Scientist: How does a binder grip a surface that mixes bulky aromatic rings, small nonpolar side chains and charges of both signs? That is the problem at this site on histidinol phosphate phosphatase from Chloroflexota.

The target reads: MDEGRRAHVSAVSDLKDAVLLTSELNTLAHYGRAEAWQRLVDATCIQRTWGDAYGYALVATGRAEIMVDPITEVWDCDPLPVTLEEAGGTFTDWRGRPTIYGGEAIATNGMLFEQVMGLVAGTRRAGQRGQTGL

The starting minibinder, 89 residues long, reads: MSEKAKKIIEEQEELFEEIGFPKEMKMLIIVEALEGYYSLEGILTEEDFNSILDYFRNKYGHPAFEKVDFKPGMSDEELKKKVFELLNQ

Here is the predicted structure of the unmutated complex.
Amino acid sequence: MDEGRRAHVSAVSDLKDAVLLTSELNTLAHYGRAEAWQRLVDATCIQRTWGDAYGYALVATGRAEIMVDPITEVWDCDPLPVTLEEAGGTFTDWRGRPTIYGGEAIATNGMLFEQVMGLVAGTRRAGQRGQTGL
Amino acid sequence: MSEKAKKIIEEQEELFEEIGFPKEMKMLIIVEALEGYYSLEGILTEEDFNSILDYFRNKYGHPAFEKVDFKPGMSDEELKKKVFELLNQ
Repeated sequence: MDEGRRAHVSAVSDLKDAVLLTSELNTLAHYGRAEAWQRLVDATCIQRTWGDAYGYALVATGRAEIMVDPITEVWDCDPLPVTLEEAGGTFTDWRGRPTIYGGEAIATNGMLFEQVMGLVAGTRRAGQRGQTGL
Repeated sequence: MSEKAKKIIEEQEELFEEIGFPKEMKMLIIVEALEGYYSLEGILTEEDFNSILDYFRNKYGHPAFEKVDFKPGMSDEELKKKVFELLNQ
């Protein structure tokens, strides 16, 4: 509808300058992502909690750089891949696949995508990873 | 209406000029932002929460959201359930 205006992601290219978002801190631990979250926290400048769709809109408009959620619902995600892609960013699952059906999501400004994936690599949702430790 | 509430309204309007979401998505984003300001940042009163919500209900006027009693302090799960049920009536 508003074709005369276009959202764009930020140009932040260093994690130390990034604003990191998640919807709810409790879900990170419940779904086995606490260690990945801590690595992201240690690497980034500011961390905030903002609700699902709002947080992704903040990334798409360059107001934040990274949003991660360890649990998502498809209806919350339906417009987000196109919105993020058109803004120059990324919307993926935690394995970097561009899908709304992963049950989890990460959005970035694109510039930081590979760095973010490197920090979340090897993590699993609860019930997949927390059993073994071997 | 407080100066903080006015500033929040301006910020949300600016965001929505940059993204062309449907009205129901805009209303969802507004409630999510208000819950964040109220519950997590602790910077809104209940009165400001309701004033901002009423402002955007009048602006975006989606019938499903006029029936929903959004209140300060709802969990994300409660919010999603209410929105989903009303949109699927």

Colleague: It has to cover the greasy parts while accommodating the charges beside them. Every structure and binding verdict here is computed, and none is measured. Each mutant is built on the current lead and compared with it.

Scientist: The binder's Y37, in helix 2, rests against the target's W50. Is Y37V predicted to weaken or strengthen binding?

Colleague: Weaken, and no reliable pose emerges. Valine is probably too short to replace a ring lying against tryptophan, so the starting design remains the current lead.

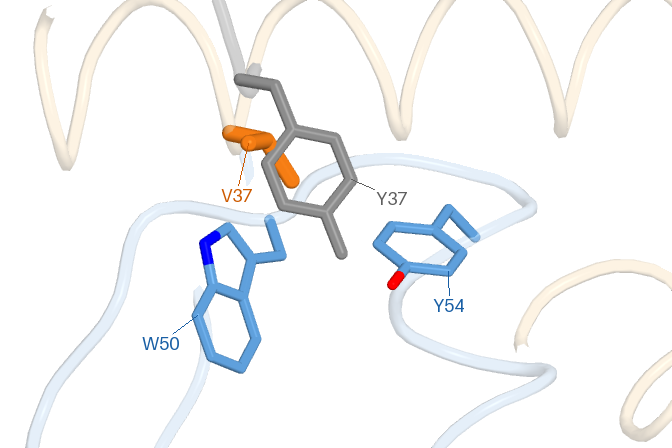
Y37V near the target's W50 and Y54, with the old side chain gray, the new one orange and target residues blue. Each close-up shows one of several predicted models, with close polar atoms joined by dashes; only those that persist from model to model count as bonds in the text.

Scientist: F21, in the binder's loop after helix 1, contacts the target's P79 and T83. I'd welcome your opinion on whether F21L pushes predicted affinity up or down.

Colleague: Sharply up, making this the current lead. L21 settles against the target's L80. The binder's L15 trades the target's Y54 and A57 for R63, and its E18 leaves T61, while its P22 and L28 reach the target's P79 and A53. The smaller, more flexible leucine may let the surfaces seat better.

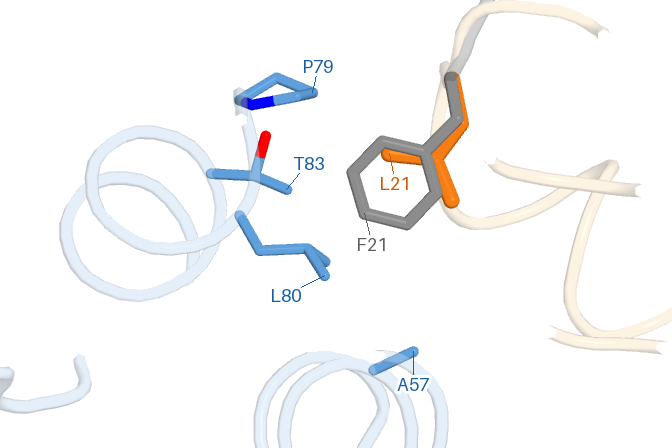
F21L beside the target's P79, L80 and T83.

Scientist: The binder's E18, in helix 1, forms a salt bridge with the target's R63 and a backbone hydrogen bond with A7. Would E18M be a gain or a loss?

Colleague: A large predicted loss. Methionine keeps the backbone bond and touches the target's A7 and T61, but cannot pair with arginine. The binder's E14 picks up R63, apparently without compensating.

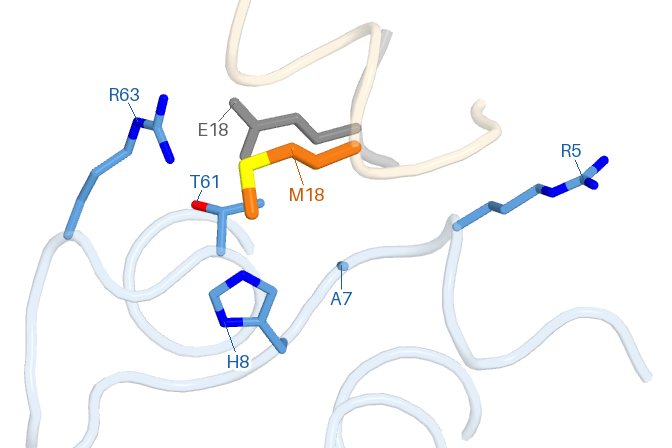
E18M among the target's A7, T61 and R63.

Scientist: E32, in binder helix 2, lies against the target's G51 and A53 and hydrogen-bonds to the backbone of A53 and Y54. Should E32Q be avoided?

Colleague: On this lead, yes: predicted binding drops. Glutamine keeps those contacts, so they don't explain it. Elsewhere, the binder's K80 gains a salt bridge to the target's D52, while its Q12 and Y37 stop packing against Y54 and W50, which may contribute.

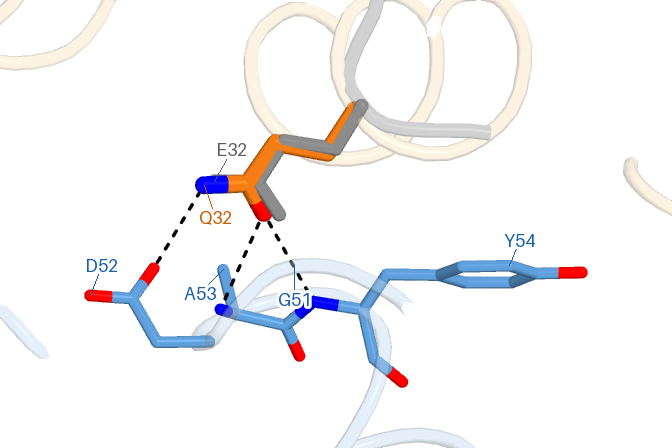
E32Q alongside the target's G51, D52, A53 and Y54.

Scientist: Besides E18's bridge, the binder's loop residue I19 contacts the target's A7, T61 and T83, while its E17 and E41 graze R5 and R48. Do E17Q, E18L, I19V and E41K together leave affinity intact?

Colleague: No, predicted affinity falls steeply, with no dependable pose. Losing E18's charge is a plausible cause, though four simultaneous swaps prevent assigning blame.

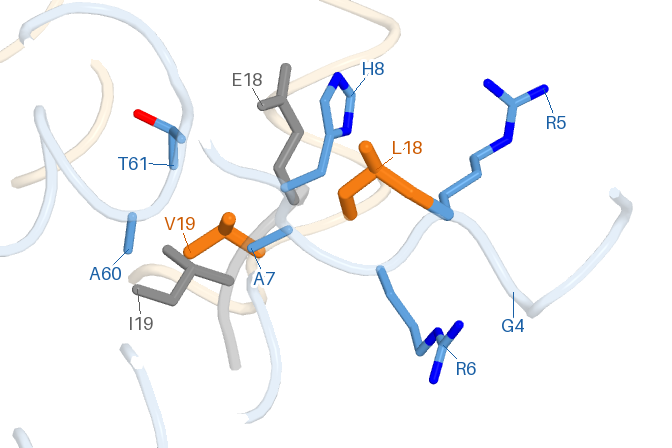
E18L and I19V near the target's R5, A7 and T61.

Scientist: The binder's I29, in helix 2, sits on the target's A53 and Y54. Does I29L, combined with E17W, E18L and I19F at the positions just discussed, weaken or strengthen binding?

Colleague: It weakens predicted binding greatly, and the placement is uncertain. The added hydrophobic bulk cannot supply E18's salt bridge, and phenylalanine may crowd the space isoleucine fills.

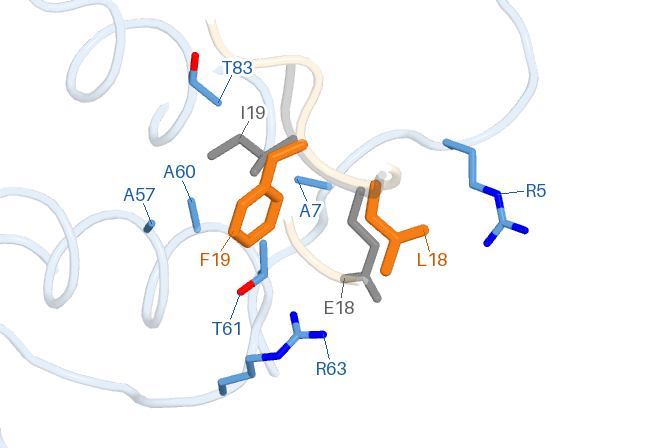
I19F and E18L, overlaid on the earlier pose, near the target's A7, T61 and R63.

Scientist: What about E18D, I19L, I29G and E41I, again at positions facing the target's R63, T61, Y54 and R48? Does affinity go up or down?

Colleague: Far down in the prediction, without a convincing pose. Aspartate keeps the charge but has less reach, and glycine removes a side chain and tends to destabilize helices. Either could matter.

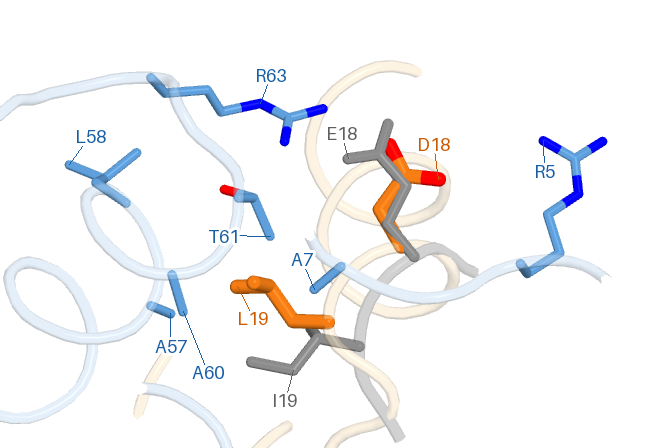
I19L and E18D, overlaid on the earlier pose, near the target's A57, T61 and R63.

Scientist: The binder's Q12, in helix 1, touches and hydrogen-bonds to the target's Y54, and its K80, in helix 5, brushes the target's E24. Would Q12M and K80F, with E18N and I19V, be a gain or a loss?

Colleague: A heavy predicted loss, with no trustworthy pose. E18's charge is gone again, although the other swaps may share responsibility.

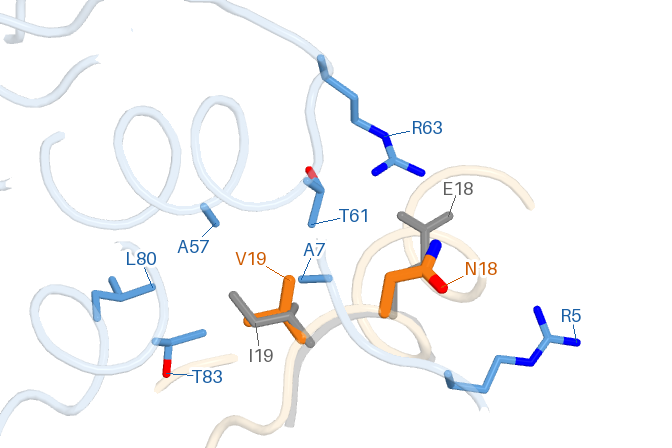
I19V and E18N, overlaid on the earlier pose, near the target's A7, T61 and R63.

Scientist: In binder helix 2, L28 touches the target's A53 and A33 touches Y54. The binder's D76, in helix 5, lies against the target's like-charged E24. Should the combination L28Q, A33R and D76N be avoided?

Colleague: Yes, predicted binding drops sharply. N76 hydrogen-bonds to the target's E24 and R33 still touches Y54, but Q28 only skims D52 and A53, and the binder's Q12 loses Y54 altogether. Polar side chains may suit this close-packed patch poorly.

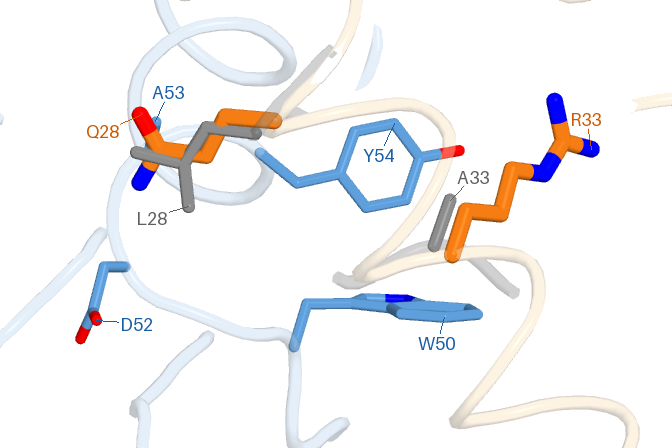
A33R and L28Q around the target's D52, A53 and Y54.

Scientist: The binder's L15 contacts the target's R63, E32 binds its backbone, G36 grazes W50 and Y37 rests on that ring. Do L15E, E32L, G36W and Y37W leave affinity intact?

Colleague: No, predicted affinity plunges, and no pose is reliable. Leucine cannot make E32's side-chain hydrogen bonds, and two adjacent tryptophans may overcrowd the target's W50.

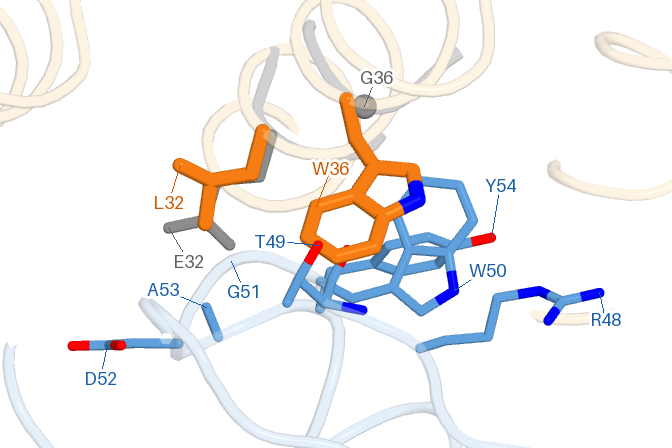
E32L and G36W, overlaid on the earlier pose, near the target's W50, A53 and Y54.

Scientist: The binder's Q12 bonds to the target's Y54, whereas its G20, E77 and K82 have no steady partners. Do Q12L, G20N, E77Y and K82Q weaken or strengthen binding?

Colleague: They strengthen predicted binding, and all four enter the current lead. L12 gives up the hydrogen bond but packs against the target's Y54, which the binder's L15 also regains. Y77, in helix 5, reaches the target's E73 and W75, while N20 and Q82 have no steady contact. Better covering of aromatic rings may explain the gain, though no swap is isolated. The binder's E32 and D76 now sit near the target's acidic D52.

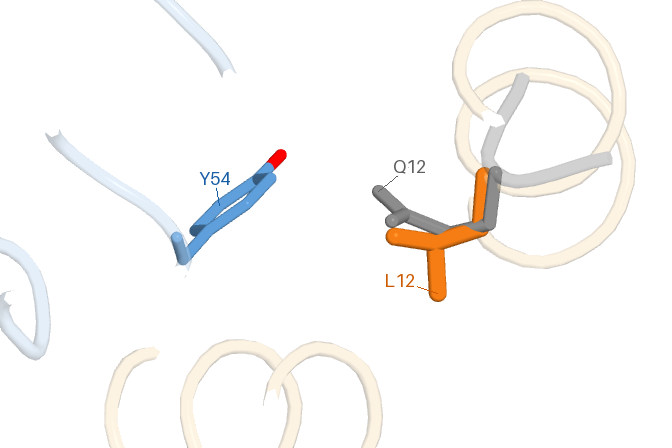
Q12L next to the target's Y54.

Scientist: The binder's E18 still pairs with the target's R63, L28 and E32 sit on A53, and G36 brushes W50. What's your view of E18R, L28T, E32V and G36K: up or down?

Colleague: Predicted affinity goes far down, with no credible pose. Arginine would face another positive charge, and valine cannot make E32's hydrogen bonds, so there are several suspects.

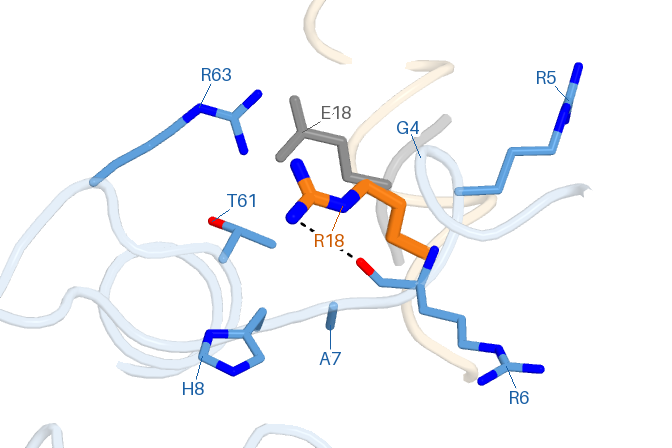
E18R near the target's R5, A7 and R63.

Scientist: E41, in binder helix 2, now only grazes the target's W50. Would E41Y be a gain or a loss?

Colleague: Neither, by the prediction, so the current lead stays. Tyrosine lies against the target's W50 and hydrogen-bonds to the T49 backbone, and the binder's E18 gains contact with R5. Extra contacts evidently don't guarantee improvement.

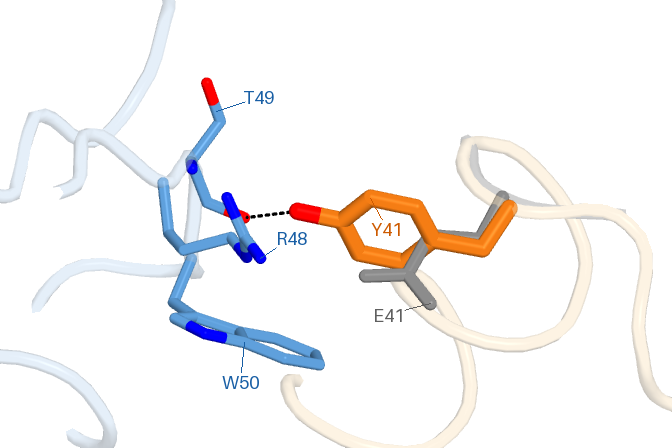
E41Y beside the target's R48, T49 and W50.

Scientist: With the binder's E32 and D76 near the target's D52, and E41 brushing W50, should E32Q, E41Y and D76N together be avoided?

Colleague: No, they boost predicted binding and give us the current lead. Q32 keeps its backbone bonds and adds a hydrogen bond to the target's D52, while N76 has no steady contact. Y41 packs against the target's R48 and W50 and hydrogen-bonds to T49, including its backbone. Relieving repulsion around D52 probably helps. Still, E32Q alone hurt an earlier lead and E41Y alone was neutral, so the credit belongs to the combination.

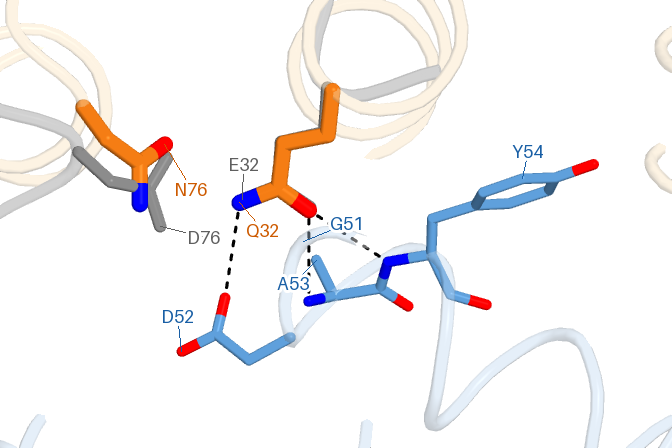
E32Q and D76N near the target's G51, D52, A53 and Y54.

Scientist: The binder's L15 touches the target's Y54 and R63, Y37 and Y41 share W50, and F84, in helix 5, covers W75, C77 and D78. Do L15Y, Y37I, Y41W and F84M leave affinity intact?

Colleague: No, predicted affinity collapses, and the pose is unresolved. Two contacting rings disappear and two side chains grow, which may spoil the fit in several places.

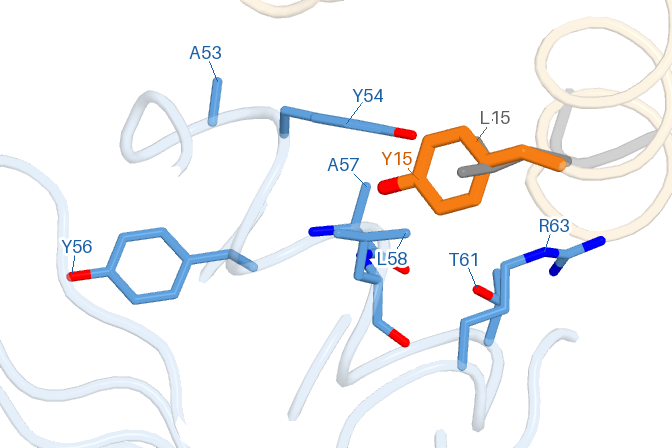
L15Y, overlaid on the earlier pose, near the target's Y54, A57 and R63.

Scientist: The binder's P22 skims the target's P79, Y41 bonds to T49, and K81 touches W75. Do P22A, Y41F and K81R weaken or strengthen binding?

Colleague: They weaken predicted binding. F41 keeps its packing against the target's R48 and W50 but loses the T49 hydrogen bonds, and neither A22 nor R81 holds a steady contact. The missing hydroxyl is one likely contributor.

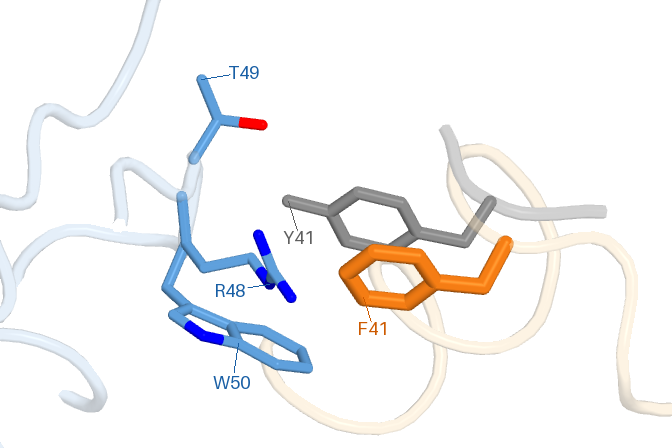
Y41F beside the target's R48, T49 and W50.

Scientist: The binder's I19 now nestles among the target's A7, A57, T61 and T83. Would you expect I19D to push affinity up or down?

Colleague: Steeply down in the prediction, with no reliable pose. Burying a carboxylate among alanines and threonines probably strips away water without offering a compensating charge.

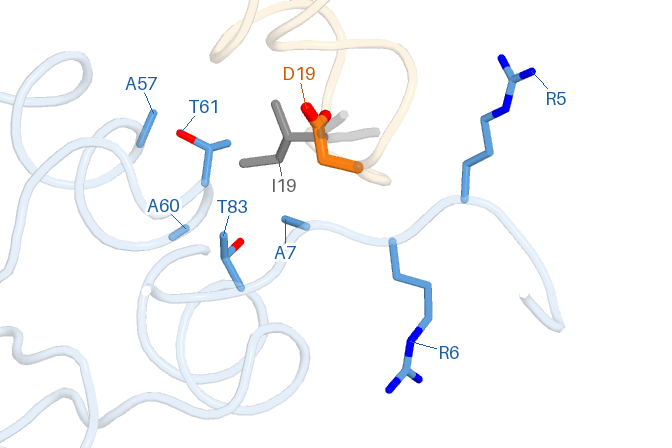
I19D among the target's A7, A57, T61 and T83.

Scientist: The binder's L21 rests on the target's L80, Y37 on W50, and F84 on W75, C77 and D78. Would L21Y, Y37F and F84I be a gain or a loss?

Colleague: A large predicted loss. F37 keeps the target's W50, but Y21 only brushes its surroundings and I84 retains only W75. The binder's I19, M25 and Y77 each lose a contact, despite a new salt bridge from its E17 to the target's R5. A ring at 21 may again fit poorly, though that swap isn't isolated.

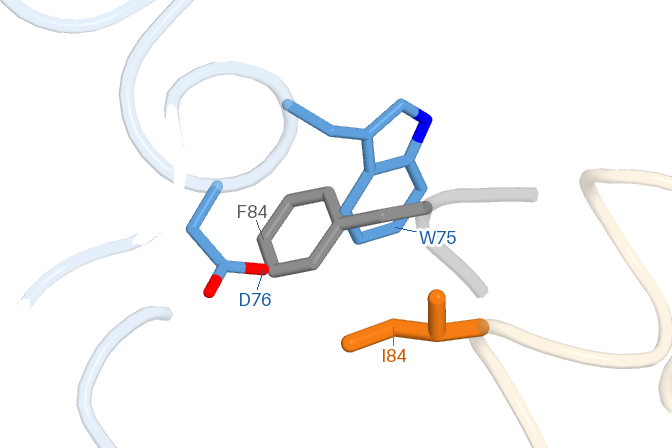
F84I near the target's W75 and D76, with the old binder overlaid on the new pose.

Scientist: Which design comes out best overall?

Colleague: The one carrying Q12L, G20N, F21L, E32Q, E41Y, D76N, E77Y and K82Q. It is predicted to bind far better than the start, with a confidently modelled interface.

Its sequence is: MSEKAKKIIEELEELFEEINLPKEMKMLIIVQALEGYYSLYGILTEEDFNSILDYFRNKYGHPAFEKVDFKPGMSNYELKKQVFELLNQ

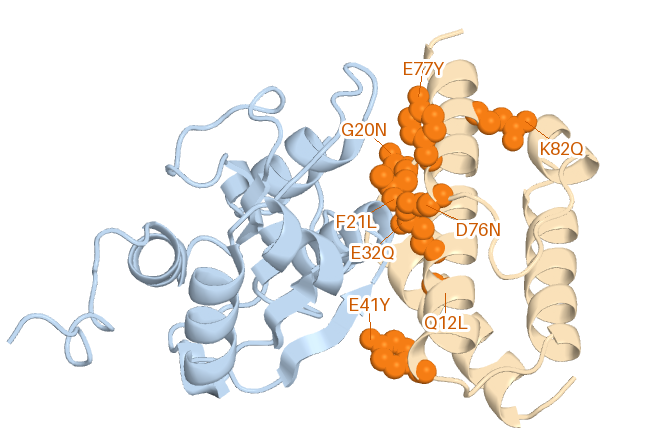
The final complex, with the target pale blue, the binder pale orange and side chains that differ from the start as orange spheres.

Scientist: So what does this target want from a binder?

Colleague: The predictions favor glutamate at binder position 18 for the target's R63, isoleucine at 19 against A57 and T61, and leucine at 21 against L80. Single swaps support those, as they do an aromatic ring over valine at 37, against the target's W50.

With evidence only from combinations, they favor compact nonpolar side chains at binder positions 12, 15, 28, 29 and 33 around the target's A53 and Y54, tyrosine at 41 beside T49, and rings at 77 and 84 near E73 and W75. Position 32 appears to need a hydrogen-bonding side chain, with glutamine favored when accompanied by N76 and Y41.

They argue against removing the charge at 18, burying an acid at 19, placing a bulky ring at 21, or shrinking 37, and more tentatively against clustering acids beside the target's D52.